Client: What is the target, and where does the binder sit?

Consultant: It is the ribosomal silencing factor RsfS from Zymomonas mobilis subsp. mobilis. The site is a hydrophobic patch of strands and helices, bordered by acidic side chains and polar loops.

Client: Here is the target: MPAPSSPRKNQTSFDPEMLLKLVTDSLDDDQALEIATIPLAGKSSIADYMVIASGRSSRQVTAMAQKLADRIKAATGYVSKIEGLPAADWVLLDAGDIIIHLFRPEVRSFYNLERMWGFGDESDQPVSQSVLS

And the starting design, an 80-residue minibinder: NEAKIRKLKKNLRDFLQYREIIERELRRYQELLEELRAEEADEDDEDVVETKESIMRYKNRLRPMQYFINLVEDEIAKLQ

Predicted structure:
């Protein structure tokens, strides 16, 4: 007898690695800059991954966020939560298992989320520029 | 759990300081807009347009920041 299961149908059992690829492919297709992926398993339970990318303009950041939300909805049924529109110099998209941050480059440098959450790519870090200007 | 909570609290503290900085800048630009309008009424003046754009940017930065702060606070509560 198979064990009863209780998982909710609203997530559709989408593979987290497939969702990550969908996210990074969507951002690549929309020409995002410096796409970084931070695995959160074992570090934080807010998501499985945090994805950080940059856009050259607020219009591009807006478009990337909206297209990403639409593509996630189409593939998985999950309705993402979006904060930071319409100005779009920092947009957070919460896709449940993945949190996506889209920035204008100067804003990204100011917050430096990659370092806060243990993304260990900066063992040879240059001198930081001013965070307020 | 203790080490994880400590790191999350440190990250939260850093974000709260950033939020304070953004709130100060927002107030500064709101005051500048009030001054510009008291001197001139033209809404298409370059300084007025730029000031309004800055206000919108800072207001919109507070939204993702607060959302992320809430996520971290919720995780800390679950671990305690």

Consultant: All structures and binding changes here are predicted, not measured. Each candidate carries binder mutations and is compared with the parent, the best design so far.

Client: How does R61F+P64L compare with the parent in affinity?

Consultant: It is predicted to fall far short. Binder R61 normally forms a salt bridge with target D89, while binder P64 rests against target E83, G84 and W90. The candidate has no reliable pose, so neither mutation can be singled out.

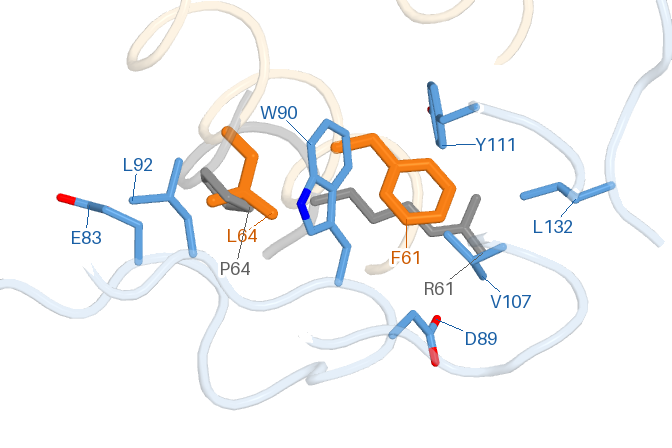
R61F+P64L near target E83, D89 and W90, with old side chains gray, new ones orange and target residues blue. Only one of the repeated predictions is pictured each time, with dashes for its possible hydrogen bonds; a bond that most other predictions lack is treated as absent in the text.

Client: Would dropping F15W+M65S mean missing a better binder?

Consultant: No, predicted binding declines sharply. Tryptophan adds target W90 and H101 to the phenylalanine's contacts, but serine loses target Y111, and binder F68 leaves target H101. The larger ring may crowd its neighbors, or serine may leave a gap.

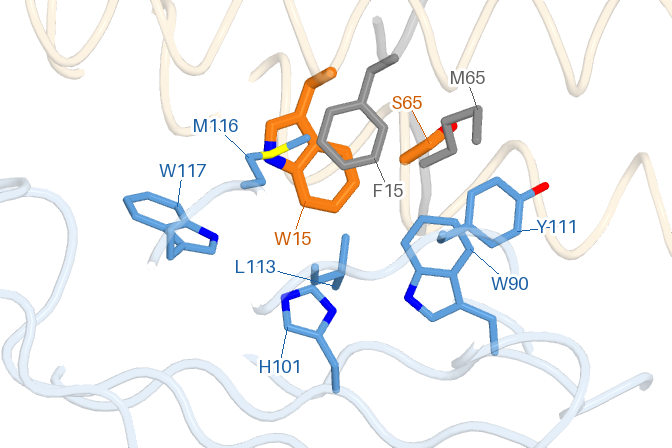
F15W+M65S among target W90, H101, Y111 and M116.

Client: Is K4E+E75S likely to make the binder stickier?

Consultant: No, it is expected to be far less sticky, and cannot be placed reliably. Binder K4 only grazes the target, whereas binder E75 hydrogen-bonds to target S44 and S45. Serine may be too short to hold that loop.

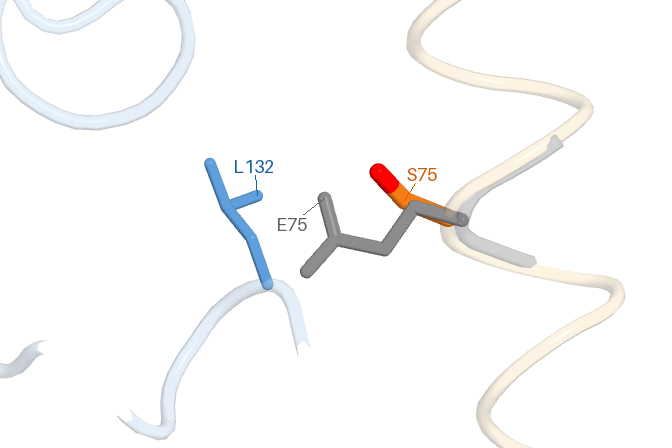
E75S near target L132, with the parent laid onto the new pose.

Client: How does P64L+E75Y compare?

Consultant: Its predicted affinity is far lower. It replaces both the proline against target W90 and the glutamate bonded to the target's serines with larger residues. Without a dependable pose, their new contacts are unknown.

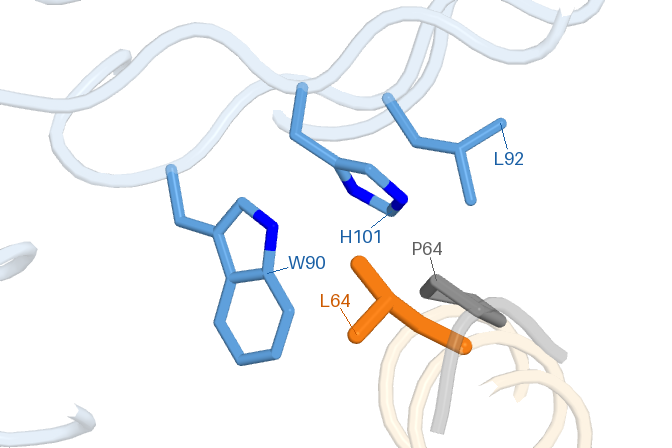
P64L near target W90, L92 and H101, with the parent overlaid on the new pose.

Client: Would I miss an improvement by skipping R63D+L71W?

Consultant: No, modelled binding is about the same. Tryptophan settles against target I46, A47, I99 and W117, where leucine made little contact. However, aspartate replaces arginine beside target E83, bringing like charges together. The effects may cancel.

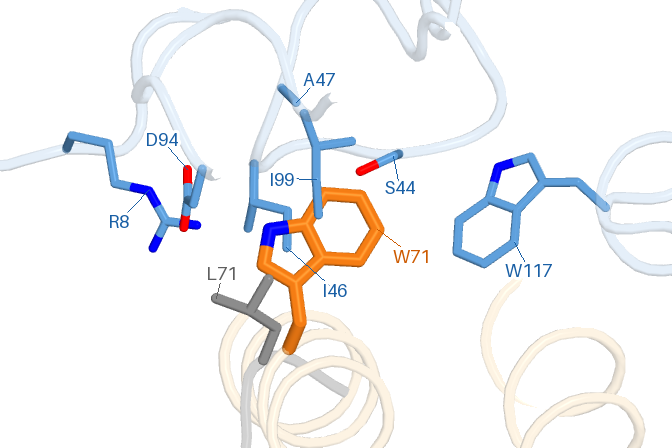
L71W beside target I46, A47, I99 and W117.

Client: Is K7F+F68M likely to tighten binding?

Consultant: Yes, the predicted gain is large, and this becomes the parent. Binder position 7 trades a hydrogen bond to the backbone of target M116 for packing against target K43, W117 and G120. Binder M68 keeps target L92, H101 and W117 but gives up I46 and M50. The new ring may bury more surface while flexible methionine eases the fit, though their contributions cannot be separated.

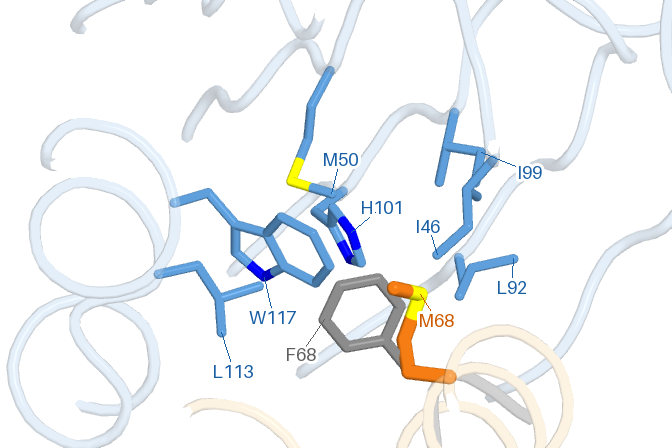
F68M among target I46, M50, L92, H101 and W117.

Client: How does K4E+F15L compare with this parent?

Consultant: It falls far short in the prediction, with no trustworthy pose. Binder K4 is peripheral, but binder F15 lies against target L113, M116 and W117. Leucine could cover less of that patch, although the cause remains uncertain.

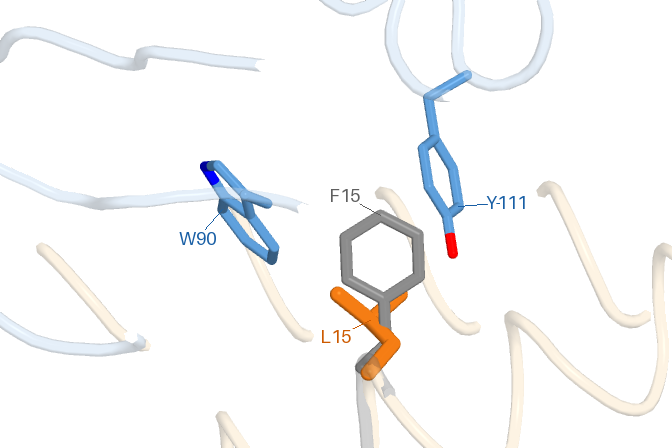
F15L near target W90 and Y111, with the parent laid onto the new pose.

Client: Would dropping K4Q+P64M cost me a better binder?

Consultant: No, computed binding declines steeply. Glutamine gains a hydrogen bond to the backbone of target K43, but methionine loses the proline's contact with target G84. The binder shifts, and its F7 and F15 both leave target W117. Perhaps the longer side chain cannot fit the proline's space.

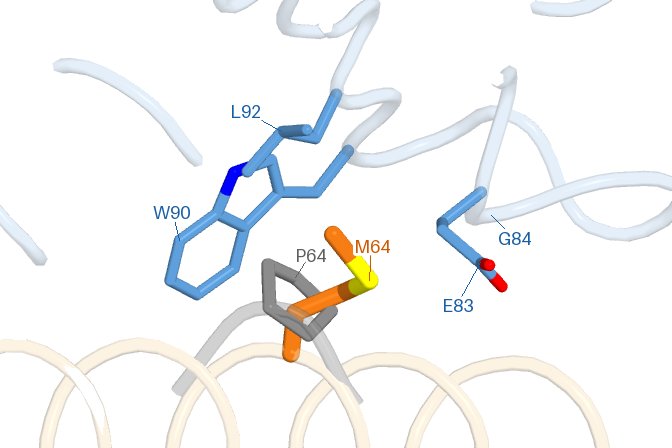
P64M near target E83, G84, W90 and L92, with the parent overlaid on the new pose.

Client: Should K4M+R61F be stickier?

Consultant: No, it is predicted to be slightly less sticky. Methionine gains packing against target K43. Phenylalanine reaches target W90, V107 and Y111 but sacrifices the salt bridge to target D89, which the added packing may not quite repay.

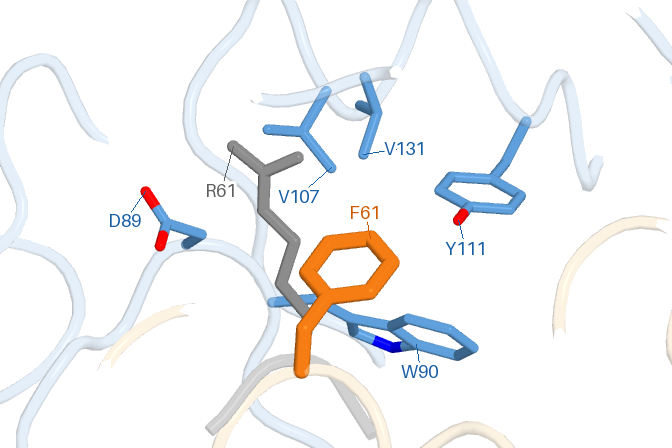
R61F beside target D89, W90, V107 and Y111.

Client: Where does Y67H+L71F stand against the parent?

Consultant: Far below it in predicted affinity, with no reliable placement. Binder Y67 spans target K81, E83 and L92 and hydrogen-bonds to target D94, while binder L71 touches target R8 and I46. Histidine may lack the tyrosine's reach, but either mutation could be responsible.

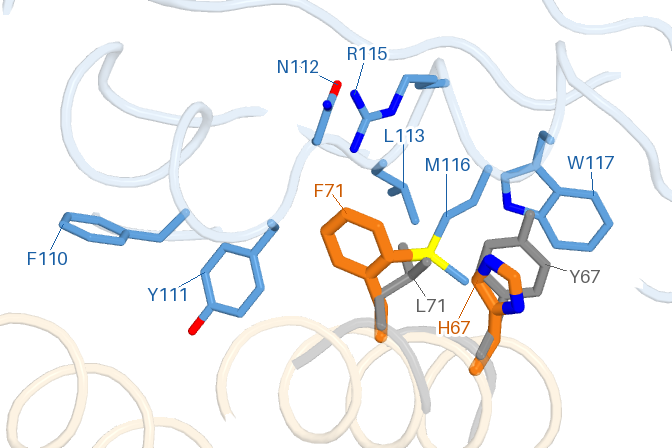
Y67H+L71F near target F110, Y111, M116 and W117, with the parent laid onto the new pose.

Client: If I omit N11V+E75Q, do I miss a gain?

Consultant: No, it is expected to bind about equally. Valine keeps target M116 and adds W117. Glutamine loses the glutamate's hydrogen bonds but stays against target S45 and I46, suggesting that the charge is dispensable here.

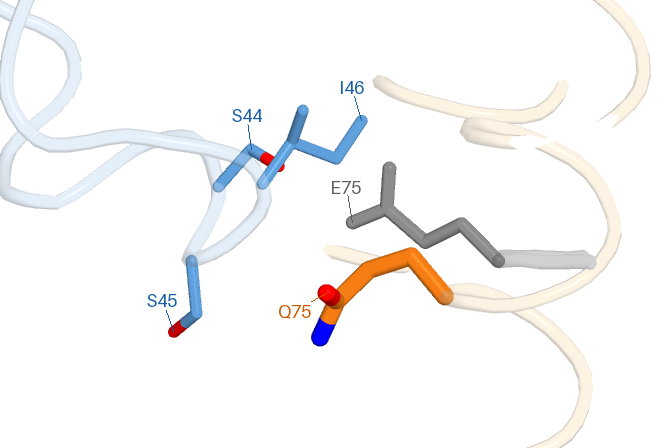
E75Q beside target S44, S45 and I46.

Client: Is N11L+N60L likely to hold more tightly?

Consultant: No, predicted binding is essentially unchanged. Binder L11 gains target W117, but binder L8, F15 and V72 lose it. Binder L60 exchanges hydrogen bonds to the target backbone at L85 and A87 for nonpolar contact with P86 and A87. Packing seems merely redistributed.

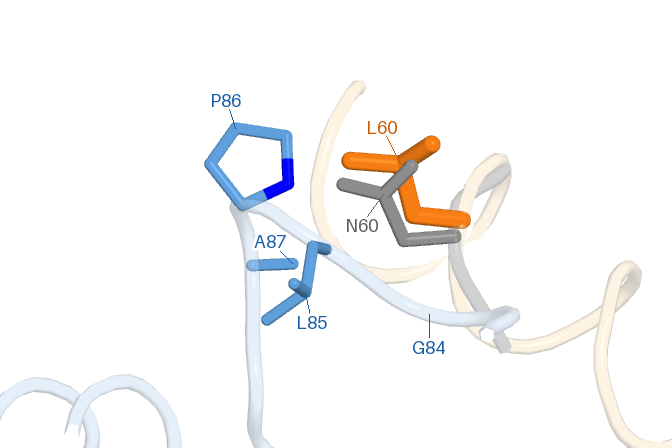
N60L along target G84, L85, P86 and A87.

Client: How does R6E+Y18L compare?

Consultant: It matches the parent closely in the prediction. Binder position 6 has no persistent contact either way. Leucine loses the tyrosine's hydrogen bond to the backbone of target F110, yet keeps target Y111 and reaches L132, which may compensate.

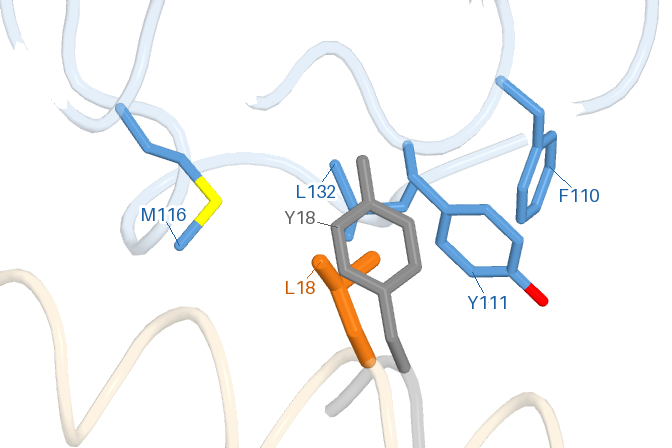
Y18L among target F110, Y111, M116 and L132.

Client: Would leaving out N11L+P64L forfeit a better binder?

Consultant: No, modelled binding is far weaker. Binder L11 again adds target W117, while binder L64 gains target V91 and loses G84. Since N11L is tolerated alongside N60L, replacing the proline is the likelier cause.

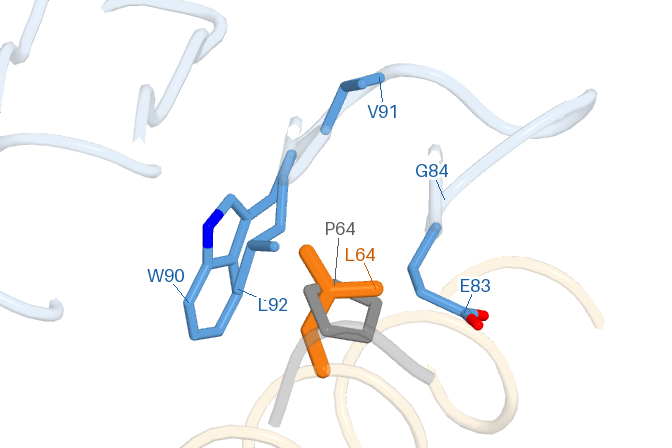
P64L against target E83, G84, W90, V91 and L92.

Client: Is K4E+N60G likely to be stickier?

Consultant: Yes, slightly, by prediction, and it becomes the parent. Where lysine only brushed the loop, glutamate hydrogen-bonds to target S44 and the backbone of S45, though binder E75 releases that S44. Glycine gives up the asparagine's hydrogen bonds. The new loop bonds may help, but K4E also appears in two much poorer candidates, so context seems to matter.

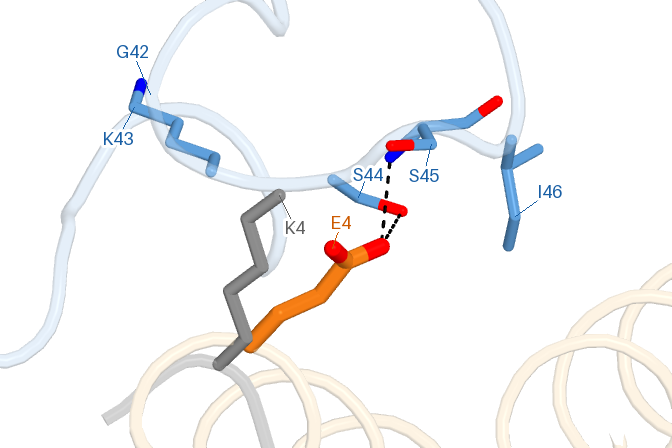
K4E beside target K43, S44 and S45.

Client: How does F15L+M65N measure up?

Consultant: Its computed affinity is about the parent's. Leucine keeps only target M116, losing L113 and W117. Asparagine retains the methionine's contacts with target W90 and Y111 and hydrogen-bonds to the latter, perhaps compensating. The contacts do not settle why binder E4 and L15 are tolerated together this time.

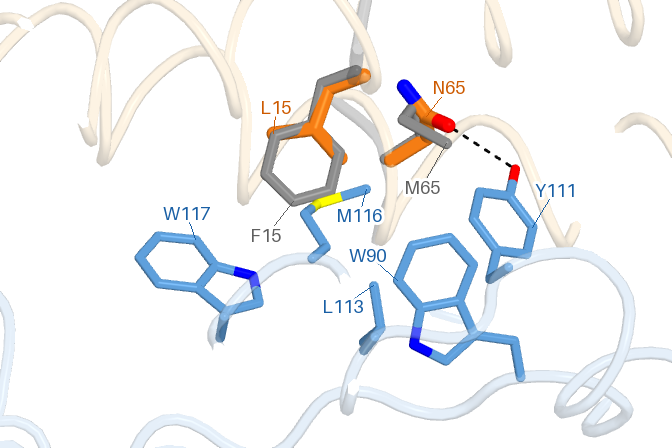
F15L+M65N among target W90, Y111, L113, M116 and W117.

Client: Would dropping K10Y+L71F mean missing an improvement?

Consultant: No, predicted binding declines. Tyrosine loses the lysine's salt bridge to target D124 and finds little in return. Phenylalanine meets target I46 and I99 instead of R8, while binder E75 loses target I46. Either the lost charge pair or crowding could explain it.

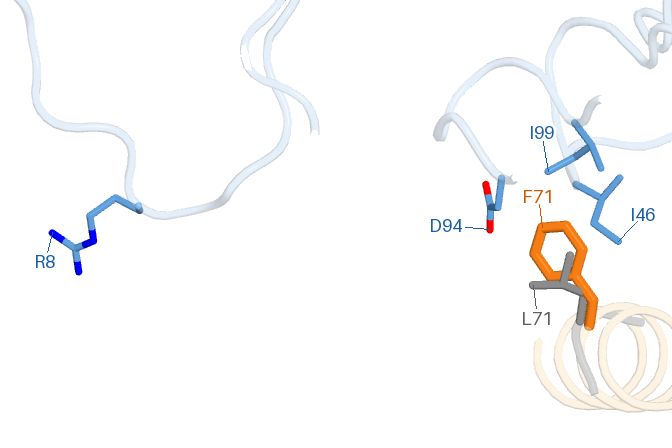
L71F near target R8, I46 and I99.

Client: Is I22D+M65N likely to strengthen binding?

Consultant: Yes, a slight gain is predicted, and both mutations carry forward. Aspartate replaces the isoleucine's packing against target Y111 with a hydrogen bond, while asparagine touches only target W90. Binder Y18 also gains a hydrogen bond to the backbone of target Y111. Polar partners may suit that target tyrosine, though neither mutation is isolated.

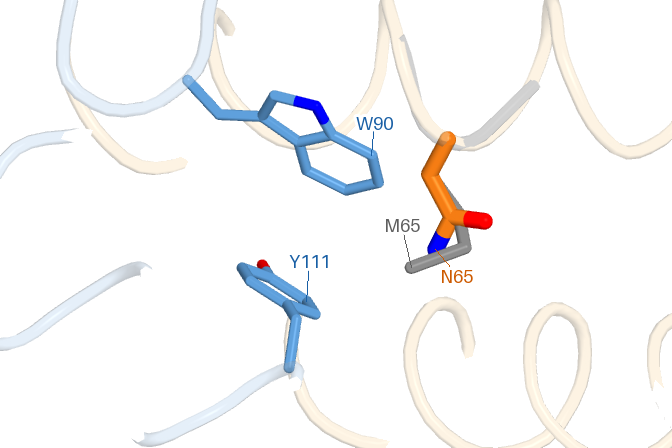
M65N beside target W90 and Y111.

Client: Which design is best overall?

Consultant: That one, carrying K4E+F68M+K7F+N60G+I22D+M65N. It is predicted to bind far better than the start, with a confidently modelled interface, and K7F+F68M supplies the largest step. Its sequence is: NEAEIRFLKKNLRDFLQYREIDERELRRYQELLEELRAEEADEDDEDVVETKESIMRYKGRLRPNQYMINLVEDEIAKLQ

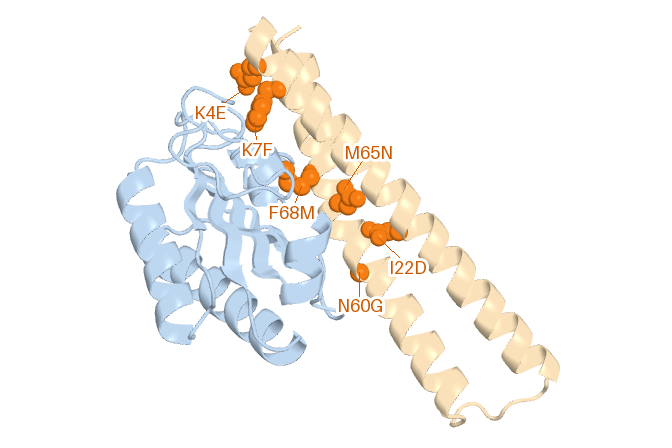
The final complex, with the target pale blue, the binder pale orange and side chains that differ from the start as orange spheres.

Client: So what does this target want from a binder?

Consultant: The predictions favor nonpolar cover around target W117, supplied by binder F7, L8, F15, M68 and V72. They favor compact proline at binder position 64, against target G84 and W90, and probably tyrosine at binder position 67, reaching target D94. Around the edge they favor polar partners: binder E4 and E75 for the target's serine loop, binder Y18 and D22 for target Y111, and binder R61 and R63 for target D89 and E83.

They argue most strongly against a larger residue at binder position 64, since every such candidate fares far worse. On the binder, W15, S65, H67, F71, and serine or tyrosine at position 75 also warrant caution. Because all mutations come in pairs, each of these preferences remains an inference.